# Substitutions in a minibinder against an actinomycete DUF3037 protein

The surface this binder covered was a stretch of beta strands, with neighbouring helices and loops, on a DUF3037 domain-containing protein from Actinomycetes. The 94-residue minibinder lay against it through helices 3 and 4.

Target sequence: MSGRTQGAGAQGAGTPQRGGDKPQRHVFEYALVRVVPRVERGEMFNAGVMVYCRAKSFAAALTHLDEAKLLTLDPGADVAGVRAALHAVEGLCGGGEGAGQAAGDDPGRRFRWLSAPRSAVVQPGPVHTGLTADPHAELERLLDVLVR

Starting binder sequence: PTEADYNKLLASVKKEIAKVSGMTEDELIAFIDSILSKVAQYPSTDDHKEVADILSEEASYIKGLLRNDFGSLSKVDIKQDFSQLLEIMKLMFQ

This is the structural model for those sequences.
């Protein structure tokens, strides 16, 4: 149960610039989105990244499915099902319709639910912490480096 | 104070985080202030100071949650917030 009662994190008020010559960095978290075609075998590959940055009210995921890897690990894989599950992660992490203000518009809660350990064909990797000035750019960079 | 002393601080904070579910609001705020006070002794480079400033920002946010919403926060949520402070602390010498 997520017991936080604070309002939506879409405040957008910027943190003051440090020193005037470097962009302000903020703490962020990320986790890989992995495909485990046969959970009982434990073989996996990276198929996405999720990022959360509280200071920017940012939570988003990007995915990339390498179907050749999937079929190599499981020739009988439900490719359409895996693709749909990855698309669901993107939608849920970003708040469904993007910038929605529904009950699930707390980006931290969405990230925590999607990054919670689970035994499933599409599952998260461990959560990592870092610093970024631009969480959207960081998400794209991490997808490129760790997934593609 | 040395990086080895800082690693002892990290271990001590981690051990205390295991106990936060039994703390009152005032004790939780005091714990955060203690973390900030102890960390303040370590920055010696601009990168260290950046981490200390980020830690202070996150600590201020969490204190705000405790002051305004303590009755609504689950014990799991509180532990996760304090674990976030620890993760930021780990960035100091990394």

All structures and binding effects here were computed, and none was measured. Each design added one substitution to the incumbent, meaning the best-ranked binder up to that point, and was compared with it.

## E87G

Predicted affinity for the E87G variant went up. Binder Glu87, on helix 4, had rested against the target's strand residue Thr129, which glycine only grazed. The binder shifted, and its Leu91 gained contact with target Gly130. Glycine usually costs helix stability, but removing the side chain may have let this helix settle better against the strand. E87G was carried forward.

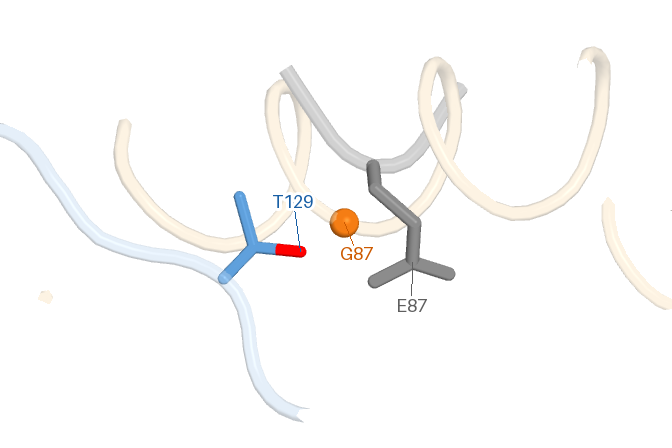
E87G beside target Thr129, with the old side chain in gray, the new residue in orange and target residues in blue. These views use one predicted model apiece and draw its polar contacts as dashes; the discussion ignores those that don't recur across predictions.

## I54T

Introducing I54T gave a large decline in predicted binding. On binder helix 3, Ile54 had packed against target Val27 and Leu131, both hydrophobic strand residues. The smaller, more polar threonine kept only Val27, and the binder adopted a different pose. A reasonable inference is that this particular incumbent relied on isoleucine reaching both residues to hold its position. Ile54 stayed.

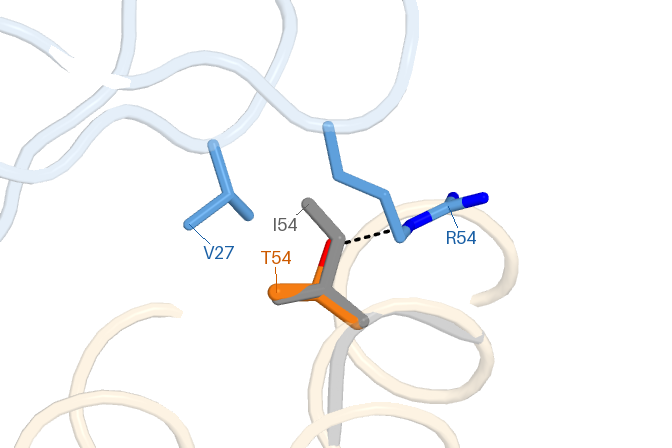
I54T with target Val27 and Arg54, the old binder laid onto the new pose.

## D77E

The D77E variant's modelled affinity for the target increased. Asp77, on binder helix 4, had formed a salt bridge with target Arg112. Glutamate, one methylene longer, instead paired with target Arg109 and packed against it. The pose shifted, with binder Gln80 gaining a hydrogen bond to the backbone of target Arg112 and binder Ile54 losing contact with target Leu131. The extra reach probably suited these helical arginines better while preserving the complementary charge. D77E joined E87G in the incumbent.

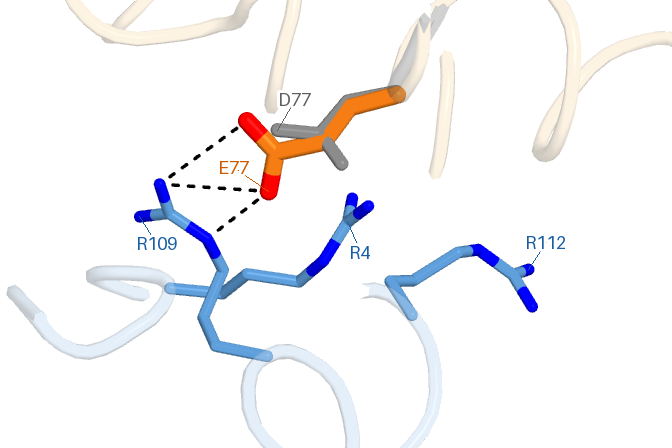
D77E with target Arg4, Arg109 and Arg112, the old binder laid onto the new pose.

## Q84F

The Q84F substitution enhanced computed affinity for the target. Gln84, on binder helix 4, had hydrogen-bonded to target Glu29 and Arg112 and leaned on Glu29. Phenylalanine gave up those hydrogen bonds but lay across target Val27, Glu29 and Thr129. Even polar side chains offer carbon atoms for a ring to cover, and the broader packing apparently outweighed the lost bonds. The incumbent became E87G+D77E+Q84F.

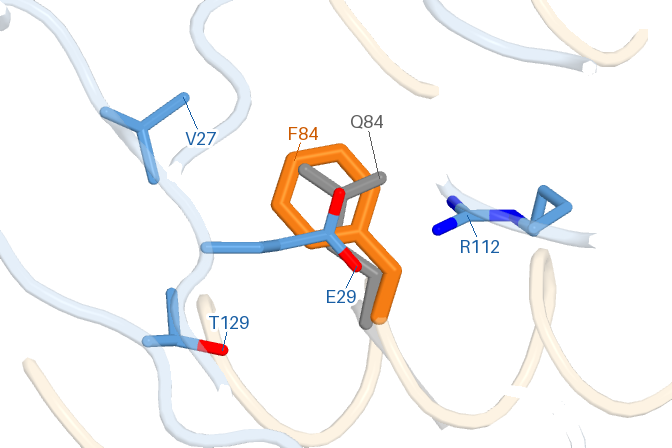
Q84F with target Val27, Glu29, Arg112 and Thr129.

## I88T

For I88T, the affinity prediction showed no real departure from the incumbent. Ile88, on binder helix 4, had packed against target Val27, whereas threonine only brushed Val27 and Thr129. Elsewhere, binder Glu58 gained packing against target Arg54, and the backbone of binder Gly87 hydrogen-bonded to target Thr129. Those gains may have offset the looser fit. The substitution was not kept.

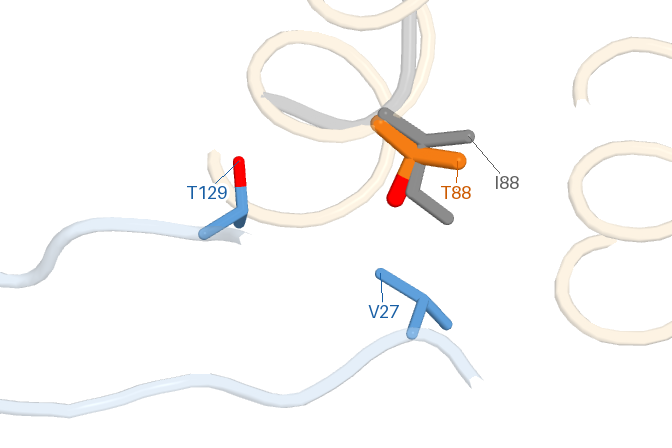
I88T with target Val27 and Thr129.

## F84Y

Predicted affinity for the F84Y variant stayed about the same. On binder helix 4, tyrosine preserved the ring's contacts with target Val27 and Glu29 but lost Thr129, while binder Glu58 picked up packing against target Arg54. Taken with the glutamine comparison, this suggested that the aromatic ring was the useful feature and that a hydroxyl added little. Phe84 remained.

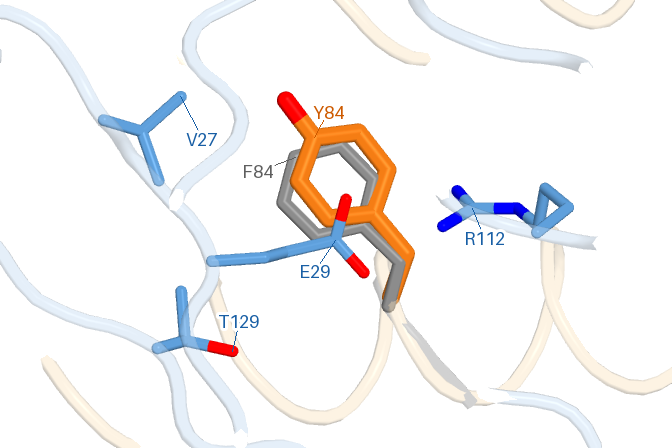
F84Y with target Val27, Glu29, Arg112 and Thr129.

## D46E

Introducing D46E produced no appreciable shift in modelled binding. Asp46, on binder helix 3, had made no lasting contact with the target, and the longer glutamate reached a salt bridge with target Arg18. Such a pair can be worth little when water competes for both charges, which may have been the case here. The incumbent kept Asp46.

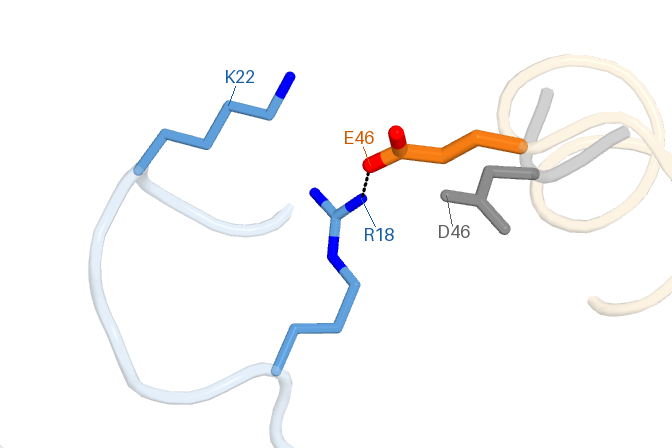
D46E with target Arg18 and Lys22.

## S72W

The S72W variant's expected affinity for the target was roughly maintained. Ser72, on binder helix 3, had used its backbone to hydrogen-bond to target Arg109. With tryptophan, that bond gave way to a glancing contact with the same arginine. The large ring seemed to find no surface to cover, and the lost bond seemed to matter little. Ser72 was retained.

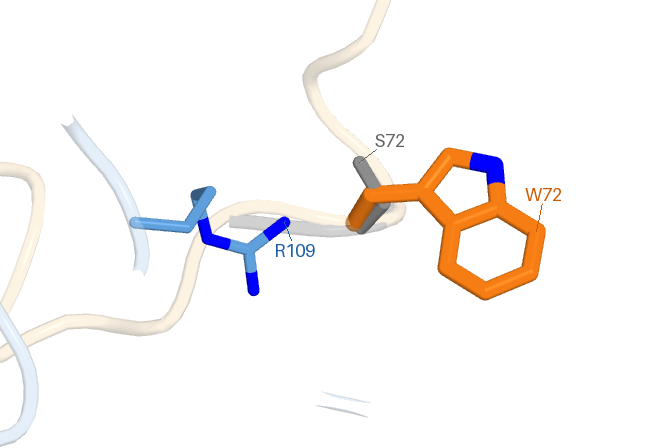
S72W with target Arg109.

## D47K

The D47K substitution was essentially neutral with respect to predicted affinity. Neither aspartate nor lysine at this position on binder helix 3 held a steady contact with the target. Reversing the charge might have mattered against an arginine-rich surface, but the residue was probably too peripheral. The incumbent was unchanged.

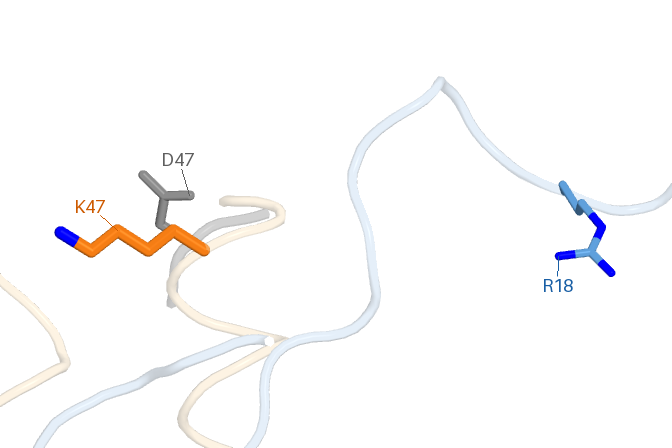
D47K with target Arg18.

## D81N

For D81N, computed affinity came out about level with the incumbent. Asp81, on binder helix 4, had formed a salt bridge with target Arg112. The similarly sized but neutral asparagine made a hydrogen bond to it instead, and binder Leu73 gained packing against target Arg109. A polar partner appeared sufficient for Arg112, though it offered no advantage, so Asp81 stayed.

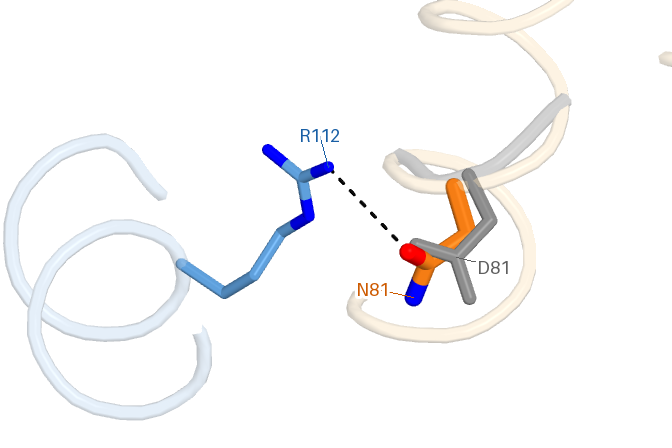
D81N with target Arg112.

## D81Q

Predicted affinity for the D81Q variant held roughly steady. Glutamine also replaced the salt bridge from binder Asp81 to target Arg112 with a hydrogen bond, this time with no gain elsewhere. That strengthened the inference that the negative charge was dispensable here, and it suggested some tolerance for length. The substitution was not carried forward.

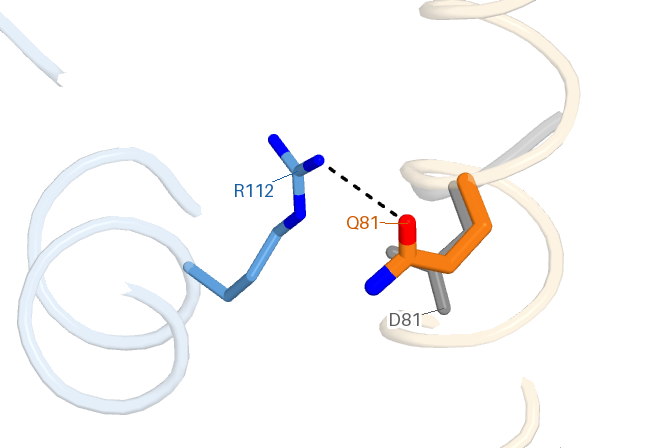
D81Q with target Arg112.

## D47Q

Introducing D47Q left modelled binding about where it was. Like the aspartate it replaced on binder helix 3, glutamine found no consistent partner on the target. Acidic, basic and neutral side chains had now ranked alike, as would fit a position outside the working interface. Asp47 remained.

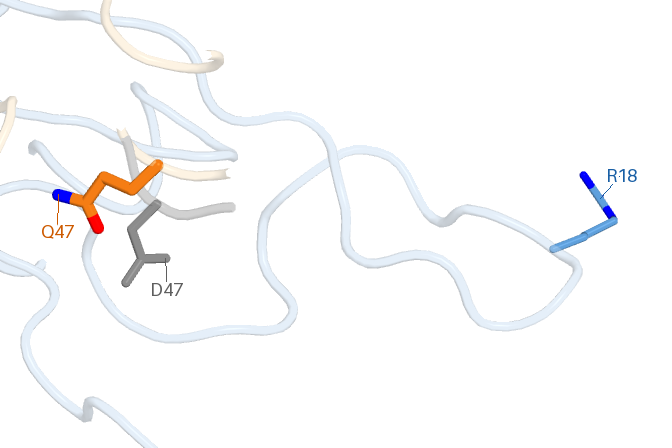
D47Q with target Arg18.

## I88V

The I88V variant's computed affinity for the target was largely preserved. Shortening binder Ile88 by one carbon reduced its packing against target Val27 to light contact with Val27 and Thr129, much as threonine had. No compensating contacts appeared this time, so a snug fit at this helix 4 position was probably not essential. The incumbent kept Ile88.

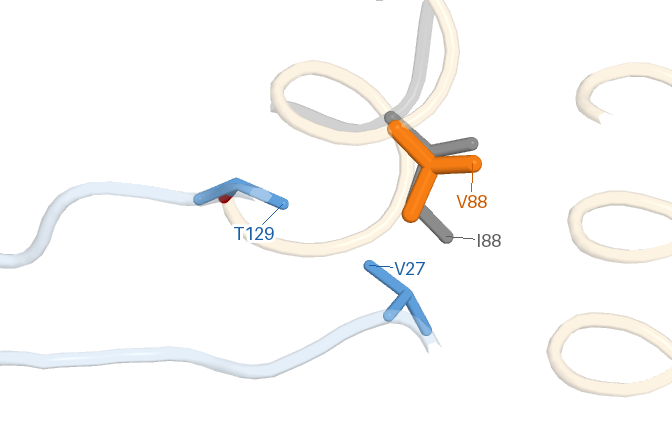
I88V with target Val27 and Thr129.

## D46T

The D46T substitution had little effect on predicted affinity. Threonine removed a negative charge from binder helix 3 and, like aspartate, made no persistent contact with the target. There was apparently little at the interface for this change to disturb or improve, and it was not adopted.

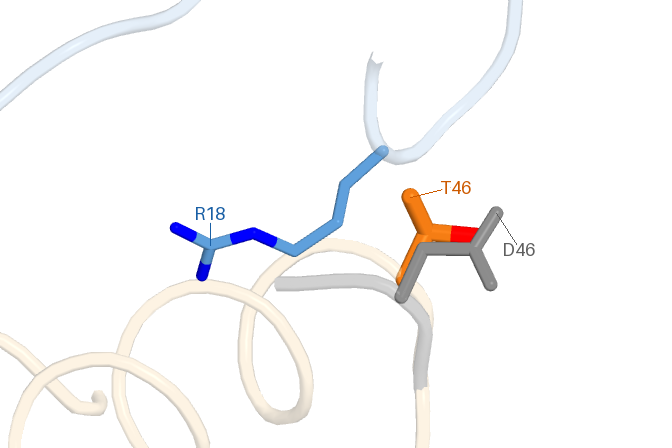
D46T with target Arg18.

## I54D

For I54D, the affinity prediction showed no clear departure from the incumbent. By this stage, Ile54 on binder helix 3 packed only against target Val27. Aspartate lay against target His26 and Val27 and hydrogen-bonded to His26 and the Val27 backbone. Binder Glu50 also gained packing against target Arg25 and a hydrogen bond to its backbone, while the backbone of binder Glu57 bonded to target Arg54.

These new contacts plausibly made up for the lost hydrophobic side chain, so the I54T result could not be read as a ban on polar residues. Threonine had also been tested in an earlier incumbent, where Ile54 still reached target Leu131, so the two were not directly comparable. Ile54 was retained.

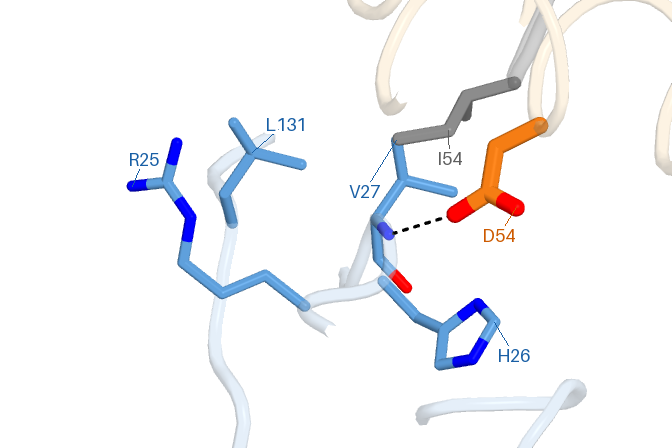
I54D with target Arg25, His26, Val27 and Leu131.

## D46Y

Predicted affinity for the D46Y variant stayed about the same. Despite its size, tyrosine on binder helix 3 established no stable target contact, just as Asp46 had not. An aromatic ring presumably needed a surface within reach to be useful. The incumbent stood.

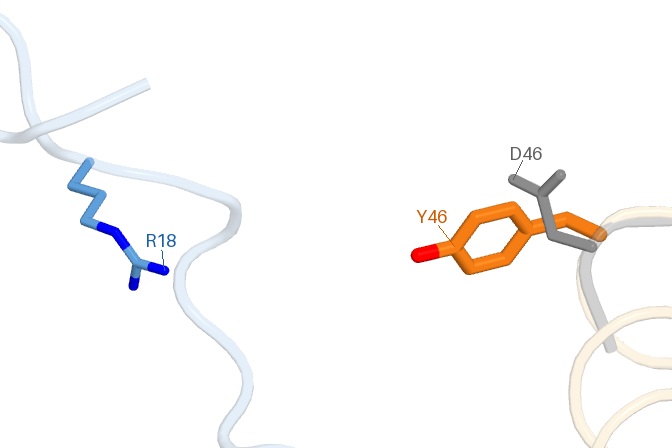
D46Y with target Arg18.

## The best-ranked design: E87G+D77E+Q84F

The overall best design carried E87G+D77E+Q84F, all on helix 4. Its predicted binding was far better than that of the starting binder, and its interface was modelled with confidence.

Final binder sequence: PTEADYNKLLASVKKEIAKVSGMTEDELIAFIDSILSKVAQYPSTDDHKEVADILSEEASYIKGLLRNDFGSLSKVEIKQDFSFLLGIMKLMFQ

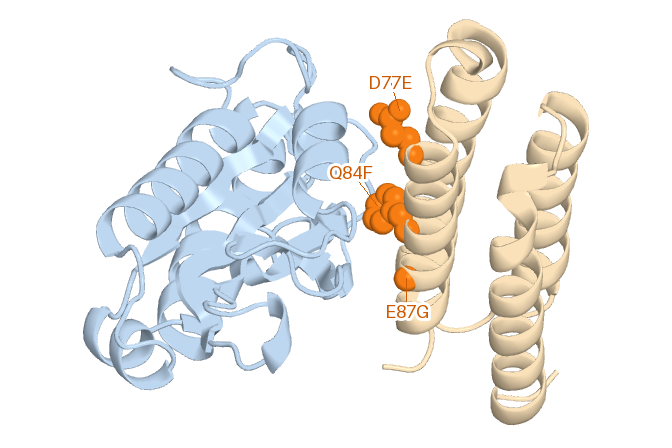
The whole final complex, with the target in pale blue, the binder in pale orange and the side chains that differ from the start as orange spheres.

## What this target wanted from a binder

The predictions favored a helix packed across the target's strands at Val27, Glu29 and Thr129 to Leu131. On the binder, that meant an aromatic ring at position 84, either phenylalanine or tyrosine, and glycine over glutamate at 87. Binder Leu91 covered target Thr129, Gly130 and Leu131, though it was never varied, and position 88 accepted isoleucine, valine or threonine.

Around that patch, the models favored acidic or polar partners for the target's arginines. Glutamate at binder position 77 reached target Arg109 and outranked aspartate, while either an acid or an amide at 81 served target Arg112. Binder Gln80 also engaged Arg112, binder Glu50 paired with target Arg25, and binder Glu58 and Tyr61 met target Arg54, although none of these was tested by substitution.

The change to avoid was threonine at binder position 54, at least in the background where it was tried. The predictions supported isoleucine there, or aspartate with its added hydrogen bonds. They offered no reward for the changes in charge or bulk at binder positions 46, 47 and 72, even when a new salt bridge formed.